User: These are the two sequences I'm starting from.
Target, adenylyl-sulfate kinase: MKQKKVFVVWLTGVSGAGKSTLANLLKQQLDARGLRTYLLDGDTLRNGLNQDLGFSDADRRENIRRTAEVARLMMDAGFIVIAALISPFRDARSRARARFAPGTFIEVFVDVALEVAEARDPKGLYVLARQGAIPQFTGIGSAYENPLSPEVHVRTAETSPSECIATIMQKLPLDTDVGAP
Minibinder, 69 residues, the first parent sequence: DDDDDDDDEEEEEEEERERDEAILEEIAKEFRKGKDYREKLQKGLKRLKGFKQLRWLRLILEEALKQYQ

Predicted complex (target, then binder):
């Protein structure tokens, strides 16, 4: 039986960077190739199963830890995992990476200038953060620590979603095209 | 000179993480007994049922099993 390579694509970036858009498009492309994928959306998990977690630095670190452990289990079940969450801290992302075999953690920095993310403001949260209503909002009242050596770096203000996905796809460790007829 | 009043809290968090990781290892062992992804998820979920911890994981595995019949 031929063993499929499994890995996690970990999209990190500030709110409004385009992580969910890219994660969904990536899943669609991998699914269309016949690959088995599982999407972990940090916002969805935080709103559902992680409702006990707030926005403190400790809660953000726990969210990263939980996401990494779920990704590991789903990979053991044979899924390629797409994880999309802010994950603002380098040490927490490094600890998450350490839970995976070398070459199986594909960090994607979904990069956008803060000004562009604020202009997008899809949830109205940047306005509230600037007014002081959200004192620990990432990028305003709490730090986002840019990845220093991500496997993929995309700039969503300058690059279309399609081009971003093409760049990401080029870096995935796909040894064979399972979905190619 | 700064006392780290978080020492006990950090130690308790580390112990909880170690416990969680041990449970997750048990789940992974059950996964590896399955011959396909459905059986892996079913065996893992059955094993997780025997623990009180990681309720958030239980719900995720149940959703995955429904989604990938």
């Amino acid at each position: 039986m031929k063993q499929k390579k499994v890995f996690v694509v970990w999209l990190t970036g500030v709110s409004g960077a385009g992580k969910s858009t890219l994660a969904n498009l990536l899943k669609q492309q991998l699914d269309a190739r016949g690959l088995r994928t599982y999407l972990l959306d940090g916002d969805t998990l935080r709103n559902g199963l992680n409702q006990d977690l707030g926005f403190s630095d400790a809660d953000r670190r726990e969210n990263i830890r939980r996401t990494a452990e779920v990704a590991r289990l789903m990979m053991d079940a044979g899924f390629i995992v797409i994880a999309a969450l802010i994950s603002p801290f380098r040490d927490a992302r490094s600890r998450a990476r350490a839970r995976f075999a070398p070459g199986t953690f594909i960090e994607v920095f979904v990069d956008v200038a803060l000004e562009v993310a604020e202009a997008r403001d899809p949830k109205g949260l940047y306005v509230l953060a600037r007014q002081g209503a959200i004192p620990q909002f990432t990028g305003i009242g709490s730090a986002y620590e840019n990845p220093l050596s991500p496997e993929v770096h995309v700039r969503t203000a300058e690059t279309s979603p399609s081009e971003c996905i093409a760049t990401i796809m080029q870096k995935l460790p796909l040894d064979t095209d399972v979905g190619a007829p | 000179d700064d006392d780290d009043d978080d020492d006990d809290e950090e130690e308790e968090e580390e112990e909880e993480r170690e416990r969680d990781e041990a449970i997750l290892e048990e789940i992974a062992k059950e996964f590896r007994k399955g011959k396909d992804y459905r059986e892996k998820l079913q065996k893992g979920l059955k094993r997780l049922k025997g623990f009180k911890q990681l309720r958030w994981l239980r719900l995720i595995l149940e959703e995955a099993l429904k989604q990938y019949q």
Where on the target does the binder sit?

Expert: It covers a patch built mostly from target helices, with L45, R65, R66, E69, V70, R72, L73, M74, D76, A77 and R99. Strand residues R36, Y38 and L40 and loop residues L49, G78 and F79 complete it. So there is an oily centre around L49, V70, L73 and M74, with charged residues around it. The binder meets it with three helices. All structures and effects here are computed from modelled interfaces; none comes from an experiment.

User: What happens with R17→Y on helix 1 together with W56→Y on helix 3?

Expert: The pair is predicted to be highly damaging, so the parent sequence stays. In the parent, binder R17 lies against the target's R65, a like-charged neighbour, while W56 covers L49, R66 and V70. The new design has no reliable modelled pose, so its contacts can't be read. One possible reason is that tyrosine fills less space than tryptophan over that patch, but the two mutations aren't separated.

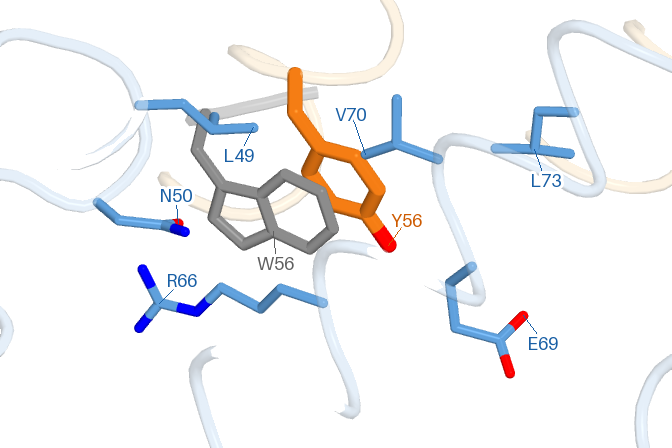
W56→Y on the binder, with target residues L49, N50, R66, E69, V70 and L73. Each close-up shows one of several predicted models, with close polar atoms joined by dashes; the discussion ignores those that don't recur across predictions.

User: And L57→V with Q67→E, both on helix 3?

Expert: This design is predicted to be neutral, and the parent sequence is kept. L57 sits against the target's L73; the shorter valine only grazes it. Position 67 is at the edge of the interface, making slight contact with Y38 as either glutamine or glutamate. Little changes at the interface, which fits the flat result.

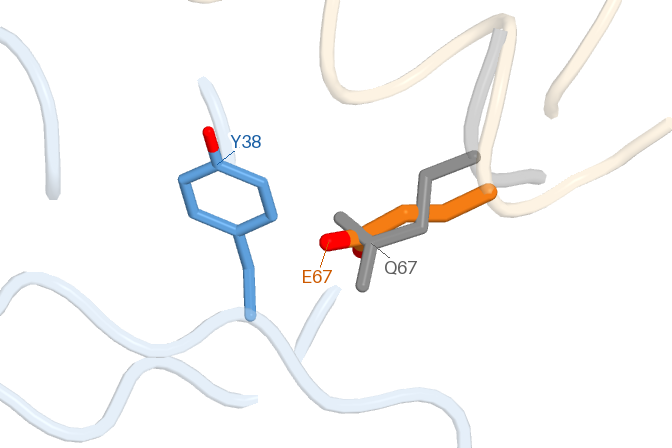
Q67→E on the binder, beside target residue Y38.

User: Next, L24→V on helix 1 and Y37→T at helix 2. What do they do?

Expert: Together they are predicted to be advantageous, and this design becomes the parent sequence. L24 rests on the target's E69, whereas V24 rests on L73. Y37 touches R36 and F79; T37 keeps both and adds hydrogen bonds to R36 and to the backbone of A77. A small polar side chain plausibly suits this spot, though the gain can't be assigned to either mutation. Binder Y68 also shifts, swapping a hydrogen bond to the target's T37 backbone for one to R36.

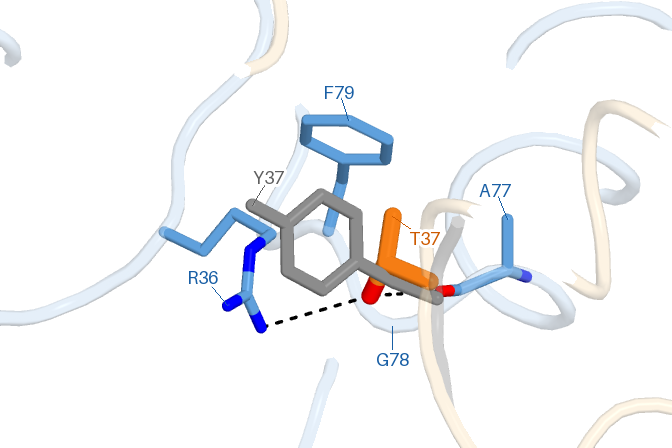
Y37→T on the binder, with target residues R36, A77, G78 and F79.

User: What if helix 1 becomes oilier, with R17→L and E21→I?

Expert: Predicted binding is weaker, so the parent sequence is unchanged. L17 still touches the target's R65. E21 forms a salt bridge with R99 despite having like-charged E69 nearby; I21 loses that bridge and keeps only a faint contact with R99. Oily side chains are probably a poor match for such charged surroundings, although the design doesn't show which mutation costs more.

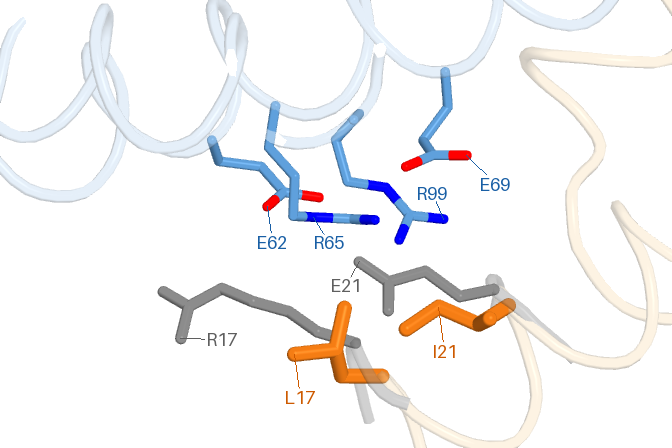
R17→L and E21→I on the binder, with target residues E62, R65, E69 and R99.

User: How about D20→G on helix 1 and K35→P in the loop after it?

Expert: This design is predicted to be deleterious, and the parent sequence stays. D20 pairs with the target's R65, though like-charged E62 is close; glycine has no side chain to replace that salt bridge. Position 35 makes no steady contact before or after. Elsewhere, R17 loses R65 and V24 loses L73, while R32 gains a salt bridge with D76 and K40 a hydrogen bond to its backbone. The lost contacts may outweigh the gains, but the two mutations remain entangled.

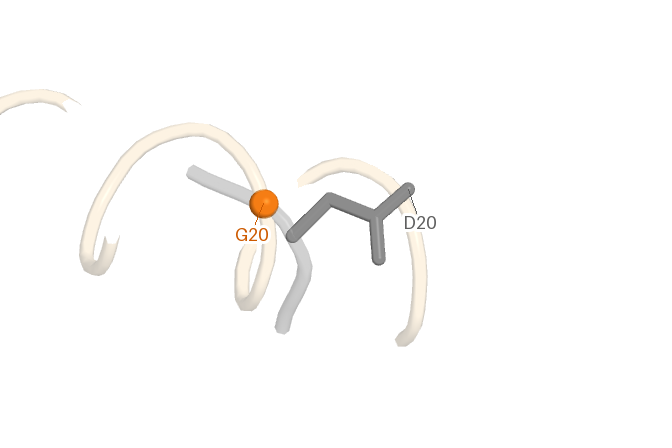
D20→G on the binder, with the earlier binder laid onto the new pose and no target residue close enough to draw.

User: Does V24→H work alongside W56→L?

Expert: No: the combination is expected to reduce affinity severely, and the parent sequence is retained. V24 lies on the target's L73, and W56 on L49, R66 and V70. No dependable pose is modelled for the new design, so the replacement contacts are unknown. Leucine is smaller than tryptophan and histidine more polar than valine; either could hurt here, and the pair doesn't say which does.

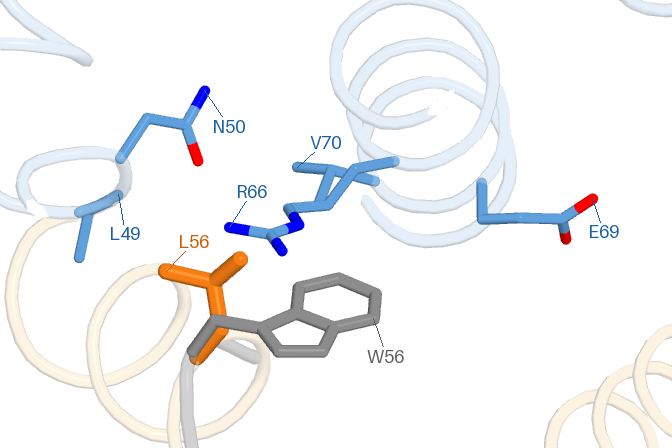
W56→L on the binder, with target residues L49, N50, R66, E69 and V70.

User: Now E18→R and F31→I, both on helix 1?

Expert: The design is predicted to be beneficial and becomes the parent sequence. Residue 18 has no steady target contact in either form. F31 sits against the target's L73, D76 and A77, and the smaller, still oily I31 touches all three. R32 also gains a salt bridge with D76, and V24 now reaches E69 as well as L73. That added charge pairing may help, but the credit can't be divided between the mutations.

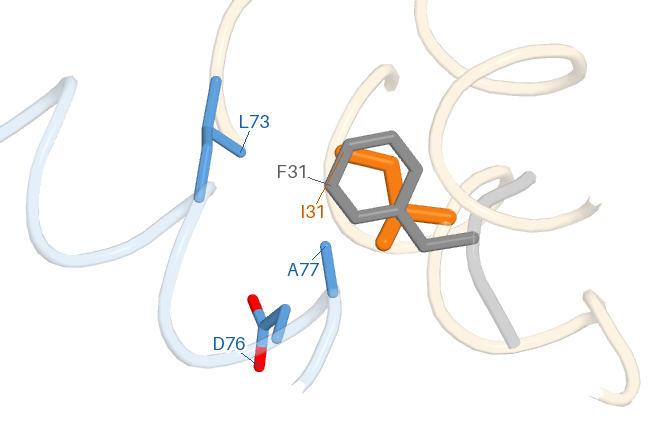
F31→I on the binder, with target residues L73, D76 and A77.

User: What about R17→Q with E63→L?

Expert: Tolerated, by prediction, with no real change in binding; the parent sequence remains. Q17 keeps the contact with the target's R65 while removing the like charge. On helix 3, residue 63 only skims Y38 in both versions. Staying polar at 17 may be why this swap is easier to accommodate than an oily one.

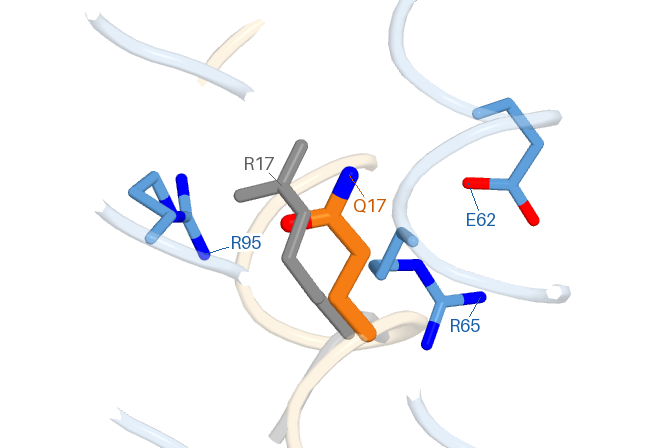
R17→Q on the binder, with target residues E62, R65 and R95.

User: Would a larger side chain help on helix 3, say I60→W, with E21→L on helix 1?

Expert: Predicted binding is weaker, so the parent sequence holds. I60 rests on the target's Y38 and V70. W60 keeps V70 and reaches L40, L45 and L49, but gives up Y38. L21 loses the salt bridge with R99, and R17 moves off R65. More oily contact at 60 doesn't rescue the design; the likely cost is the lost polar and charged contacts on helix 1, though the tryptophan's bulk could also matter.

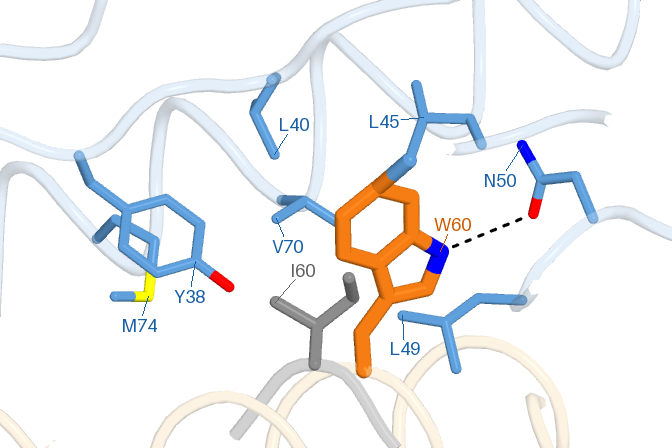
I60→W on the binder, with target residues Y38, L40, L45, L49, N50, V70 and M74.

User: And V24→F with Q67→S?

Expert: The result is predicted to be neutral, and the parent sequence doesn't change. F24 keeps E69 and L73 on the target and adds V70. S67 loses the slight touch on Y38, but binder E63 gains a hydrogen bond to that residue. Against this, E25 loses its salt bridge with R72, W56 leaves R66 and A64 leaves M74. Gains and losses may roughly cancel.

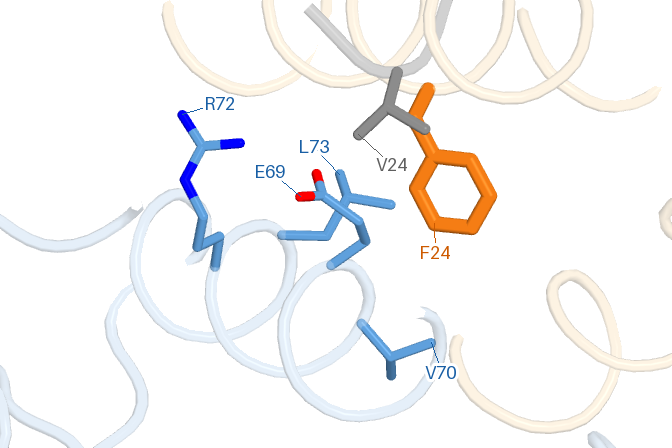
V24→F on the binder, with target residues E69, V70, R72 and L73.

User: Try milder swaps at two of these positions: E21→Q and I60→V?

Expert: They are tolerated in the prediction, with binding about level, and the parent sequence stays. Q21 still touches the target's R99 without the salt bridge, and V60 keeps both Y38 and V70. Retaining polarity at 21 and a compact oily group at 60 plausibly preserves what matters.

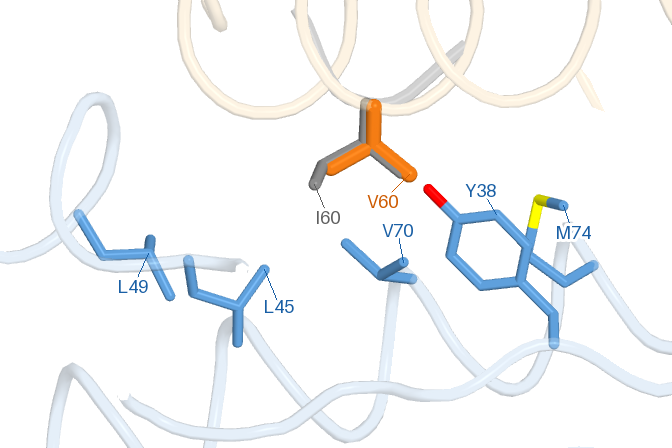
I60→V on the binder, with target residues Y38, L45, L49, V70 and M74.

User: What do L45→I on helix 2 and Y68→E near the end of helix 3 do?

Expert: This design is expected to enhance affinity, and it becomes the parent sequence. Binder residue 45 has no steady target contact either way. Y68 touches R36 and F79 and hydrogen-bonds to R36; E68 keeps both contacts and forms a salt bridge with R36. Opposite charges offer a reasonable explanation, but L45→I came along too.

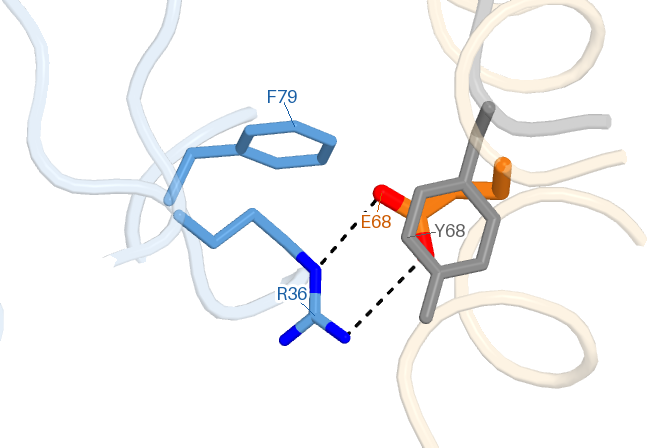
Y68→E on the binder, with target residues R36 and F79.

User: Can helix 1 take a charge at I27→R, combined with I60→V?

Expert: The pair is predicted to be severely deleterious, so the parent sequence is kept. I27 sits against the target's oily L73, and I60 against Y38, L49 and V70. The new design lacks a trustworthy pose. Since I60→V was tolerated in an earlier background, the charged arginine facing L73 is the likelier problem, though not a proven one.

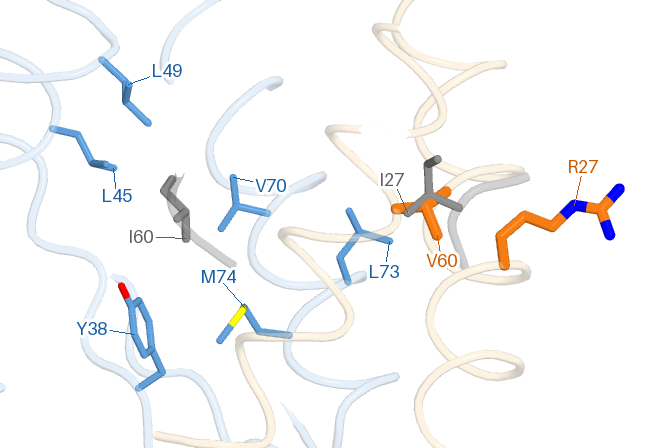
I27→R and I60→V on the binder, laid onto the earlier pose, with target residues Y38, L45, L49, V70, L73 and M74.

User: And K40→R on helix 2 with L57→V on helix 3?

Expert: Predicted binding is stronger, and this design is the new parent sequence. R40 retains K40's contact with the target's A77 and hydrogen bond to the D76 backbone. V57 keeps V70 but loses L73, while L61 gains M74. These small shifts don't clearly explain the improvement.

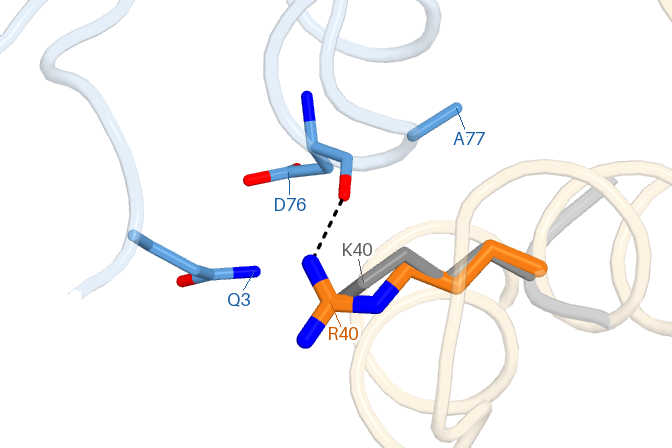
K40→R on the binder, with target residues Q3, D76 and A77.

User: What about V57→A and E68→L, both on helix 3?

Expert: They are predicted to be advantageous together, and the design replaces the parent sequence. A57 has only faint contact with the target's V70 and L73. L68 still touches R36 but loses F79 and the salt bridge. W56 gains E69, while I27 loses L73. On balance the contacts don't explain the gain.

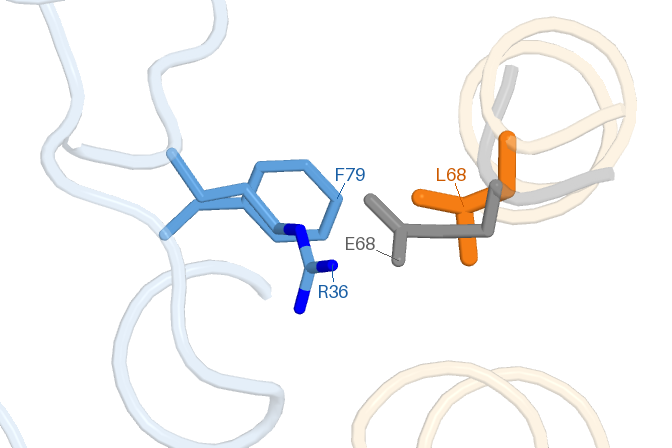
E68→L on the binder, with target residues R36 and F79.

User: Which design is best overall?

Expert: That last one, with predicted binding far stronger than the starting design's. It carries E18→R, L24→V, F31→I, Y37→T, K40→R, L45→I, L57→A and Y68→L.
Best binder: DDDDDDDDEEEEEEEERRRDEAIVEEIAKEIRKGKDTRERLQKGIKRLKGFKQLRWARLILEEALKQLQ

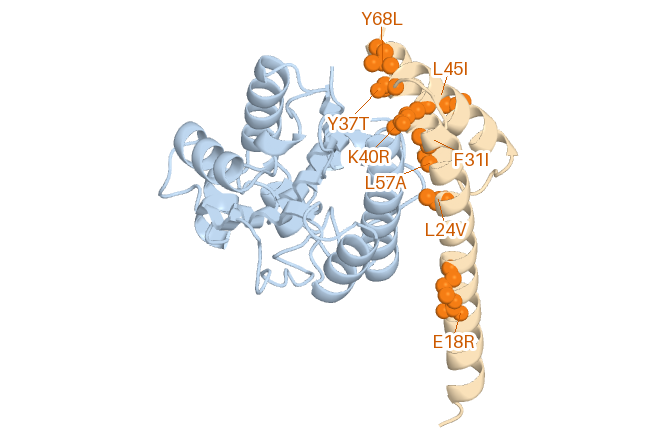
The whole final complex, with the target in pale blue, the binder in pale orange and the side chains that differ from the start as orange spheres.

User: So what does this target want from a binder?

Expert: The predictions favor an oily core on helices 1 and 3. Keep W56 over L49, R66 and E69: both designs that replaced it fared very badly, though each carried another mutation. Keep position 60 compact and oily, as isoleucine or valine. I31 suits L73, D76 and A77, and a charge at 27 looks risky. At 24, valine or phenylalanine is acceptable, while histidine is suspect.

Around that core, favor polar or charged side chains. Positions 17 and 21 face R65 and R99; glutamine is tolerated at each, while designs with oily residues there did worse. D20 may also be worth keeping for R65. T37 and R40 hydrogen-bond near the D76 and A77 backbone, and R32 pairs with D76.

Position 57 accepts small side chains, and 68 accepts glutamate or leucine, so a salt bridge to R36 isn't essential. Most of these mutations came in pairs, so each lesson is a predicted preference, not a proven rule.